Side-chain changes in an antibody Fv designed against a DUF6894 protein

The target is a DUF6894 domain-containing protein from Rhizobium sp. BG4.

Target sequence: MRYFFNVKSEAFDEIDKEGSDFPDVAAAHQEAVRSAREMVAELVLNDDRIDGMRYEIADEANEVVATVWFRDVLKLD

Starting Fv, with each chain numbered sequentially: VH: EVKLVESGGGLVAPGGSLKLSCAASGFTFSDYGMSWVRQTPEKRLEWVAYINKSGRKTYYPDTVKGRFTISRDNAKNTLYLQMSSLKSEDTAIYYCIRNEYGDYYWGQGTTLTVSS VL: DVLMTQTPLSLPVSLGDQASISCRSSQTLSTILMKSRFEWYLQKPGQSPKLLIYRVSNRASGVPDRFSGSGSGTDFTLKISRVEAEDLGVYYCFQKLGPSLTFGGGTKLEIK

In silico complex, binder last:
């Protein structure tokens, strides 16, 4: 199935117009979590804010089926 | 047809100021974040400013922070770059860029030369 | 800050040669979503840069199949199987993170 991985934040949006194919929403969610970790690592190095940043994963009907908050991909305490 | 046309470049002495403009047409200007990128005489491309679609959030690299100000007038479909305290290393072609989600549209460029 | 290192800085070729341009990113691009942020641009003389390859390996509209891109992690490659005169210019690798745009130093493809 095709899923669209839109990055949302206070300052900007990045709309995924092409999408990527995954077996199900759980696989799409896992990809977004791994990707968010990679982005957060670089944002921290740049002294950038991550609060409010998230993936909104949409299906082909443009319905949001999962949300991955960037702050939630960190392992804190 | 999407068009981005930069203007306002020229020759300026070190320490001087100049304001660049970018006229946008062929799309809904207020729906897009915008950037300025410059190309040095050595052909390096360097990002210099970003402004979000409302104009309320701006971002700069440390090399220009405090000296450059990006702004926009959504009613006039125009992006601006106010530059002050200019240095010889600011000599470049300045490009206006529409931040398309996954597709960046570049203007034609306007040249700034900072020289005594 | 993401740093992107292109090699070589100048690549003299004869027409019909193969050409290979490398880009190393300080940001690891291991996921499909992160690789989607990696692109190649070509700037022909007197023009602004134009998209050549997006999502690491996808040719932009109108780009001939002699262009191919590949890579993962930190190492990315653009190849031209048979260089033509219209391919001459400066090639840049490109990556976006939030509001910032990061470019490689450029590779000038020129005639020997």

All structures and effects on binding described here are computational predictions, not measurements.

The first round changes L:Tyr54 to Lys (L: and H: mark the binder's light and heavy chains; unprefixed residues are the target's). According to the prediction, the variant binds better than the starting design. At this framework position, tyrosine packs against Glu18 and hydrogen-bonds to it, whereas lysine forms a salt bridge. The charge pairing probably explains the gain, although L:Arg55 loses its bridge to Asp16. The variant becomes the incumbent, the best design so far.

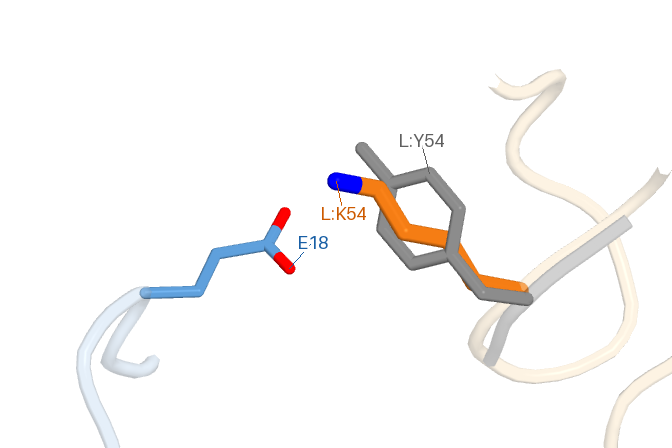
L:Tyr54 to Lys beside Glu18, with the old side chain gray, the new one orange and target residues blue. The close-ups each come from a single predicted structure, whose polar contacts are dashed; only those that persist from model to model count as bonds in the text.

Round two changes L:Leu33 to Ser, and predicted binding is far worse than the incumbent's. The CDR-L1 leucine nestles among Phe5, Glu31, Ala32, Ser35 and Tyr55, while its backbone hydrogen-bonds to Glu31. Serine cannot be placed with confidence, which suggests that the loop needs a hydrophobic anchor here.

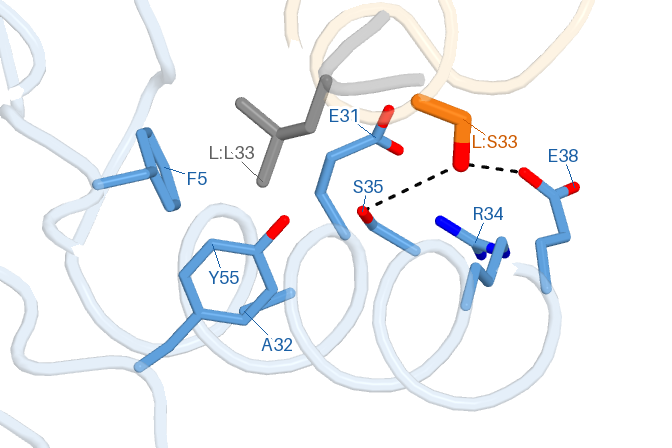
L:Leu33 to Ser among Phe5, Glu31, Ala32, Ser35 and Tyr55.

In round three the binder is changed from L:Arg37 to Ile, and what follows is a predicted impairment. This CDR-L1 arginine forms a salt bridge with Glu14 and rests against Met39. Isoleucine, shorter and uncharged, holds neither contact and is not kept.

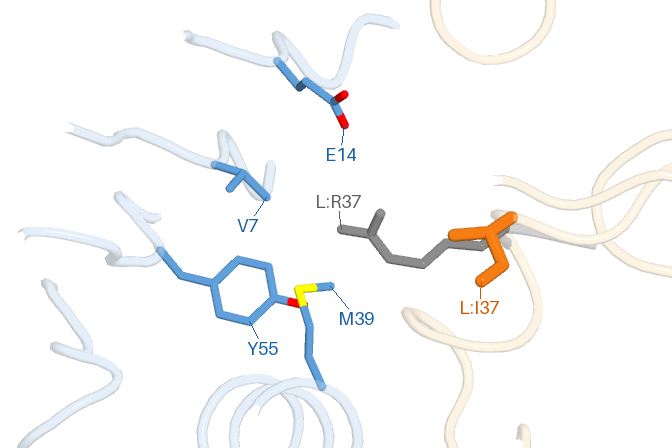
L:Arg37 to Ile near Glu14, Met39 and Tyr55.

With L:Pro99 changed to Gly in round four, the binder is expected to bind about as before. The CDR-L3 proline lies against Phe12, which glycine only grazes. CDR-H2 loses some contacts with the target's 9–13 stretch and gains others, perhaps compensating. Proline stays.

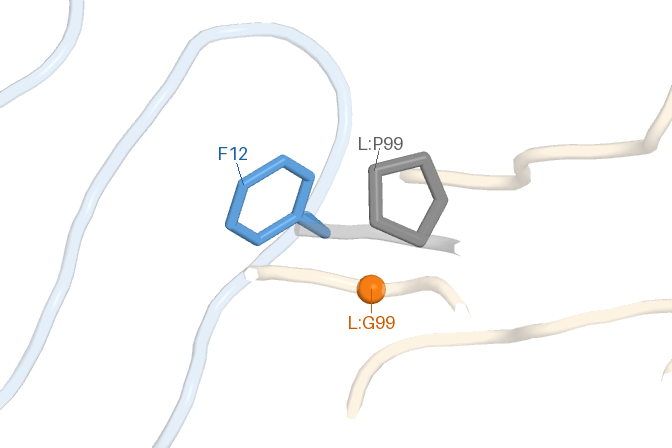
L:Pro99 to Gly beside Phe12.

Under round five's change, L:Ile32 to Pro, the modelled interface becomes weaker. In CDR-L1, isoleucine contacts Phe22 and Glu31 and makes a backbone hydrogen bond to the latter. Proline, which has no amide hydrogen to donate, retains only the packing on Glu31, and neighboring L:Thr31 loses contacts too.

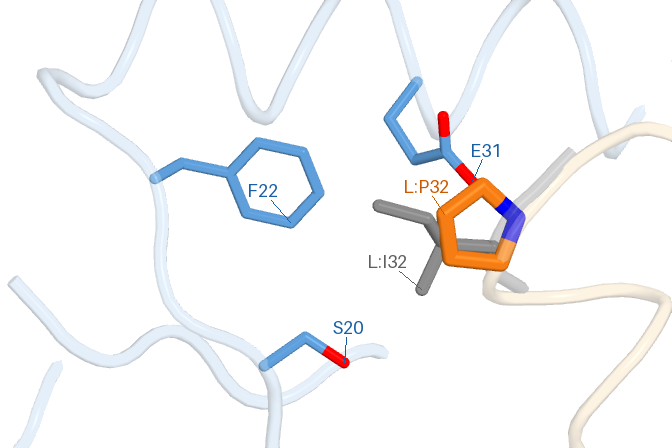
L:Ile32 to Pro near Ser20, Phe22 and Glu31.

Round six takes L:Pro99 to His, and predicted binding moves in neither direction. Histidine merely brushes Phe12 and Asp48, so proline's closer contact with Phe12 appears to contribute little. The incumbent stands.

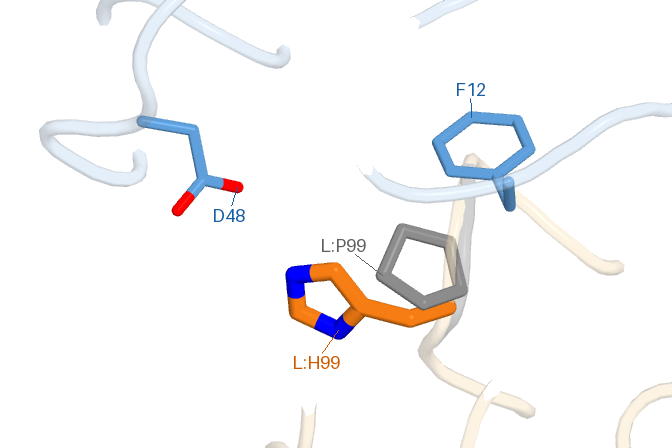
L:Pro99 to His near Phe12 and Asp48.

Round seven combines H:Lys57 to Tyr with H:Tyr101 to Leu. The variant is predicted to bind better and becomes the incumbent. In CDR-H2, tyrosine preserves lysine's packing on Glu10 and Ala11 and adds a hydrogen bond to Glu10. In CDR-H3, leucine contacts Glu14 where tyrosine lay against Ile15 and Asp16. Neither change is tried alone, so the credit cannot be divided.

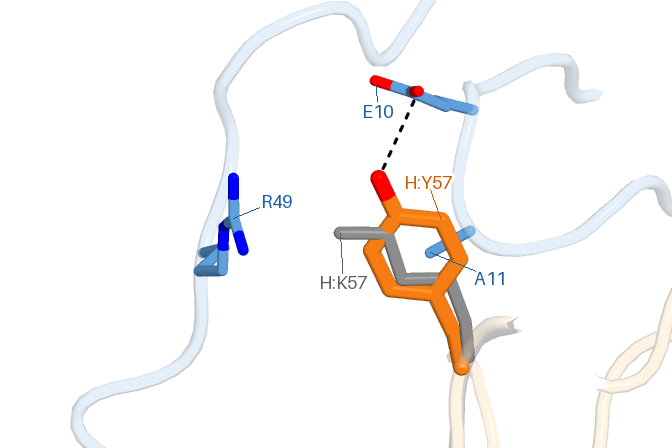
H:Lys57 to Tyr beside Glu10, Ala11 and Arg49.

Set against the new incumbent, round eight's L:Thr31 to Asp is computed to bind far worse. Threonine sits in CDR-L1 against Arg34 and Ser35 of the target helix. Aspartate instead brings a negative charge close to Glu31 and Glu38, making repulsion the likely cause.

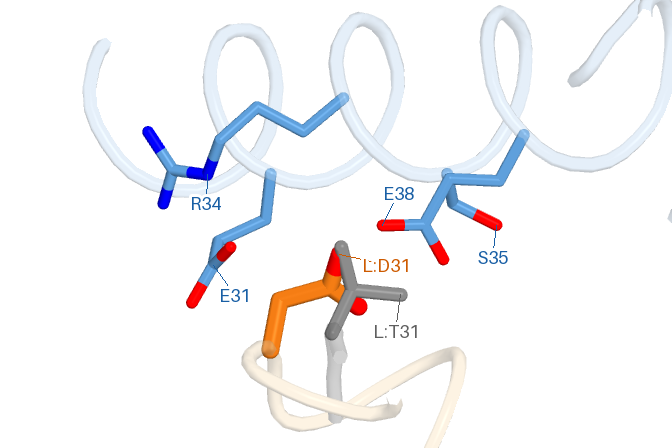
L:Thr31 to Asp among Glu31, Arg34, Ser35 and Glu38.

Round nine changes L:Ile32 to Val and L:Lys96 to Arg, with no net effect on predicted binding. Valine loses Phe22 but keeps the packing and backbone bond at Glu31, while arginine in CDR-L3 preserves the salt bridge to Glu14. Unless the changes offset each other, this suggests that proline's earlier cost lay more in the backbone than in the lost Phe22 contact. Neither is adopted.

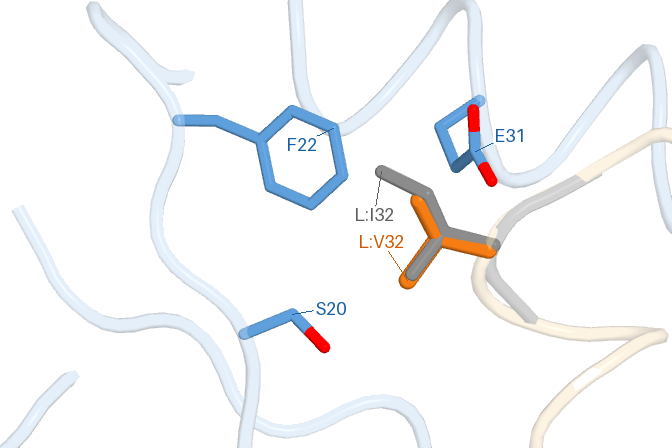
L:Ile32 to Val near Ser20, Phe22 and Glu31.

Carrying L:Ser100 to Tyr in round ten, the binder is expected to bind more readily. The CDR-L3 serine has no lasting contact, but tyrosine reaches Asn46 and Asp48, packing on both and hydrogen-bonding to Asp48. Elsewhere L:Arg37 gains a hydrogen bond to Tyr55 and L:Thr31 one to Ser35, while L:Lys96 loses its bridge to Glu14. The enlarged interface plausibly outweighs that loss, and this variant becomes the incumbent.

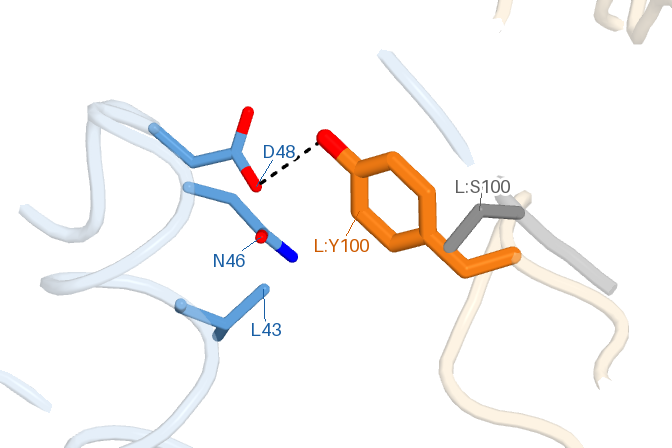
L:Ser100 to Tyr beside Leu43, Asn46 and Asp48.

Round eleven applies L:Ile32 to Pro in this background, and the modelled interface becomes far weaker. The Phe22 contact and the backbone bond to Glu31 disappear again, and L:Thr31 lets go of Ser35. Proline seems to unsettle the loop beyond its own position.

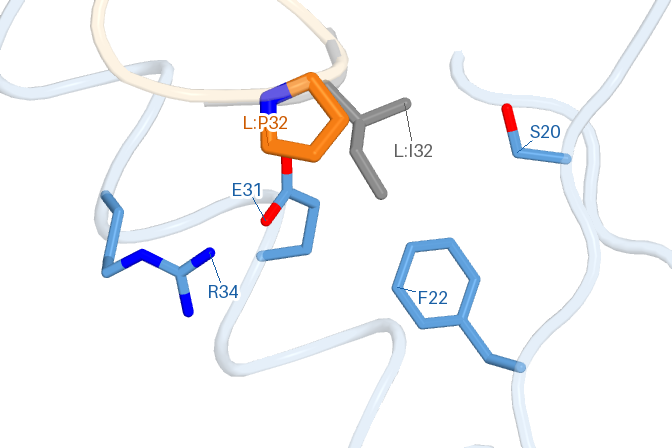
L:Ile32 to Pro near Phe22, Glu31 and Arg34.

Round twelve pairs L:Arg37 to Lys with L:Lys54 to Val, and the predicted direction is downward. L:Lys37 still engages Glu14 and Met39 but misses the hydrogen bond to Tyr55, while valine gives up the bridge to Glu18. Either loss could be responsible.

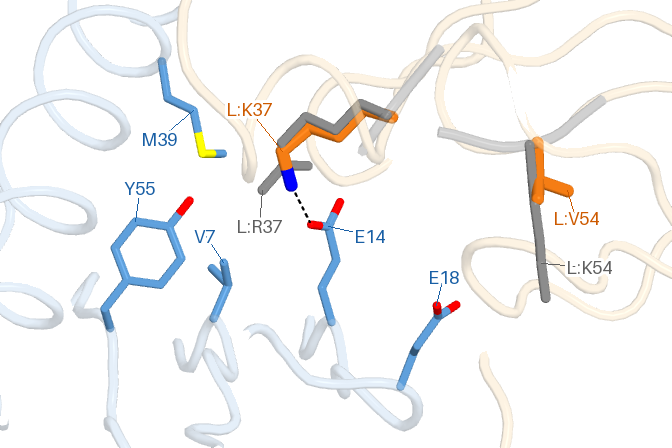
L:Arg37 to Lys and L:Lys54 to Val, with Glu14, Glu18, Met39 and Tyr55.

Round thirteen makes L:Arg37 to Gly and L:Lys54 to Tyr, a variant predicted to bind far worse than the incumbent. Glycine forfeits Glu14, Met39 and Tyr55, and tyrosine hardly reaches Glu18. Both positions thus lose their salt bridges, and a restored bridge from L:Lys96 to Glu14 apparently cannot make up for them.

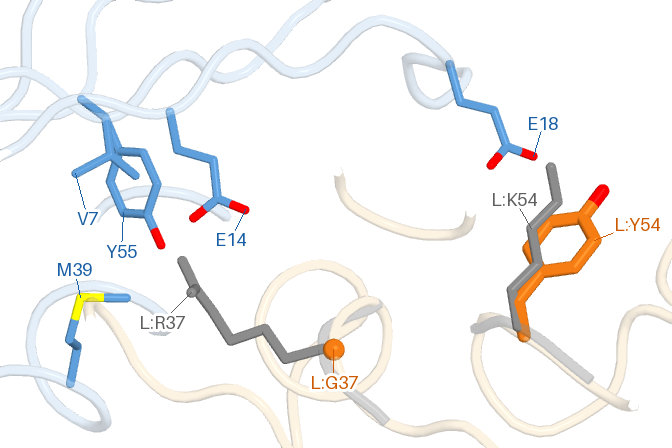
L:Arg37 to Gly and L:Lys54 to Tyr, with Glu14, Glu18, Met39 and Tyr55.

Round fourteen changes L:Gly98 to Leu, and computed binding falls below the incumbent's. The CDR-L3 glycine makes a backbone hydrogen bond to Glu14, which leucine trades for packing on Phe12 and Glu14. The bridge from H:Glu100 to Lys17 also breaks, suggesting that the added bulk disturbs the fit of this target loop.

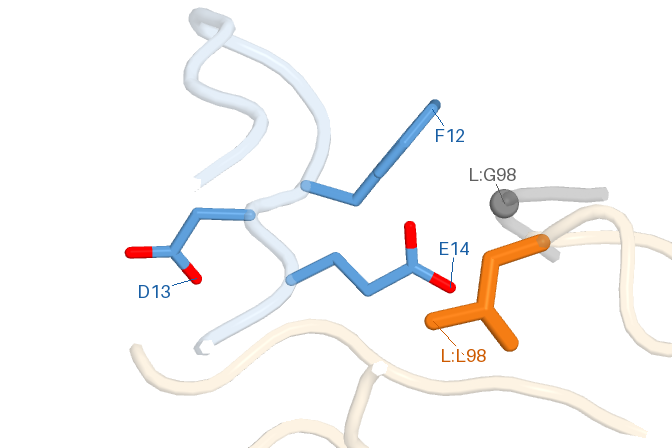
L:Gly98 to Leu beside Phe12, Asp13 and Glu14.

In round fifteen the changes are L:Leu33 to Ser and L:Pro99 to Ala, and a large impairment is predicted. Serine hydrogen-bonds to Glu38 but abandons leucine's contacts with Phe5, Glu31, Ser35 and Tyr55, while alanine scarcely meets Phe12. Since L:Pro99 has tolerated other replacements, serine is the likelier cause.

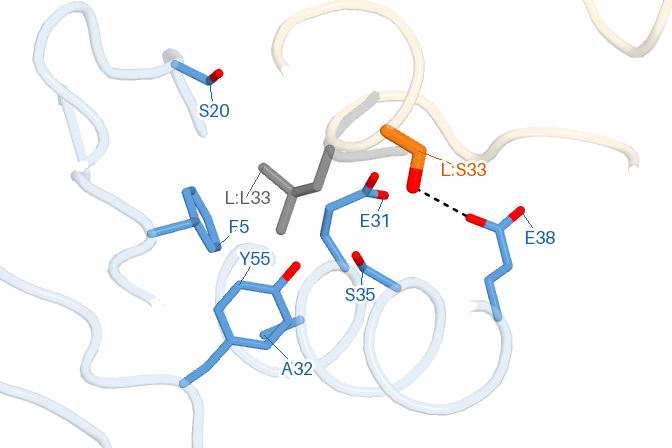
L:Leu33 to Ser with Phe5, Glu31, Ser35, Glu38 and Tyr55.

With L:Tyr100 changed to His in round sixteen, the binder is expected to bind less readily. Histidine keeps the Asn46 contact and the hydrogen bond to Asp48 but no longer packs on Asp48, and several hydrogen bonds elsewhere are lost. Tyrosine's larger ring therefore seems to matter alongside its hydroxyl.

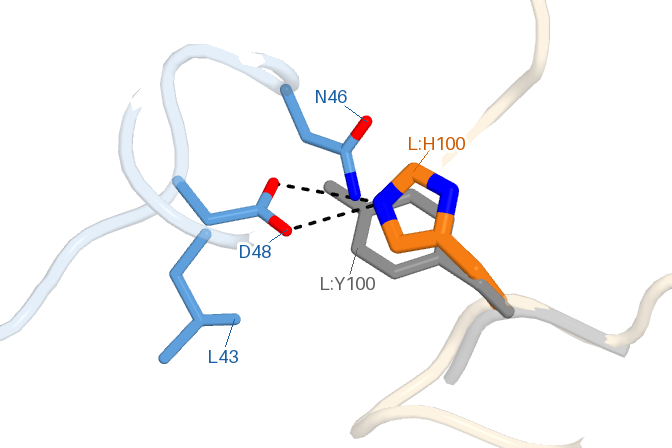
L:Tyr100 to His beside Leu43, Asn46 and Asp48.

Under round seventeen's change, L:Leu33 to Ser alone, the modelled interface becomes far weaker. Serine finds hydrogen bonds to Ser35 and Glu38, but these apparently cannot replace leucine's hydrophobic packing and backbone bond to Glu31. This change therefore suffices for a loss like that of round fifteen.

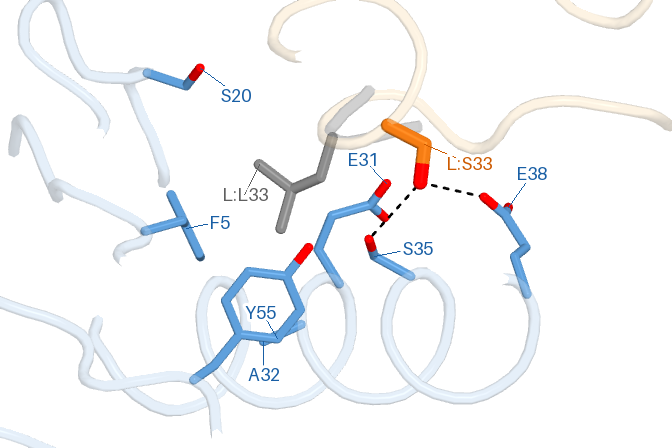
L:Leu33 to Ser with Phe5, Glu31, Ser35, Glu38 and Tyr55.

The best design is the one from round ten, carrying L:Tyr54 to Lys, H:Lys57 to Tyr, H:Tyr101 to Leu and L:Ser100 to Tyr. Its interface is modelled with confidence, and it is predicted to bind far better than the starting design.

Final sequence: VH: EVKLVESGGGLVAPGGSLKLSCAASGFTFSDYGMSWVRQTPEKRLEWVAYINKSGRYTYYPDTVKGRFTISRDNAKNTLYLQMSSLKSEDTAIYYCIRNELGDYYWGQGTTLTVSS VL: DVLMTQTPLSLPVSLGDQASISCRSSQTLSTILMKSRFEWYLQKPGQSPKLLIKRVSNRASGVPDRFSGSGSGTDFTLKISRVEAEDLGVYYCFQKLGPYLTFGGGTKLEIK

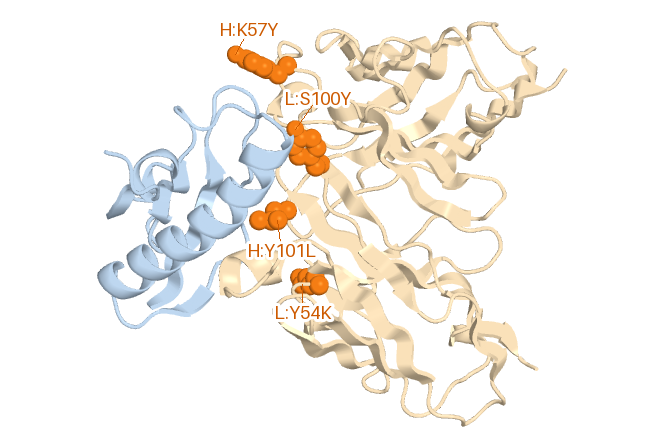
The final complex, with the target pale blue, the binder pale orange and the side chains that differ from the start as orange spheres.

The predictions favor a binder that anchors CDR-L1 against the target helix. This calls for a hydrophobic side chain, here L:Leu33, against Phe5 and Tyr55, preceded by a residue such as L:Ile32 whose backbone can bond to Glu31. They also favor positive charges facing the acidic loop, with L:Arg37 at Glu14 and L:Lys54 at Glu18. In CDR-L3 they prefer the large, hydrogen-bonding ring of L:Tyr100 at Asn46 and Asp48 and the compact L:Gly98 at Glu14, while L:Pro99 is readily replaced. H:Tyr57 and H:Leu101 are supported only as a pair.

The predictions disfavor a small polar residue in place of L:Leu33, proline in place of L:Ile32, a negative charge near Glu31 and Glu38, bulk at L:Gly98, and uncharged replacements for L:Arg37 or L:Lys54.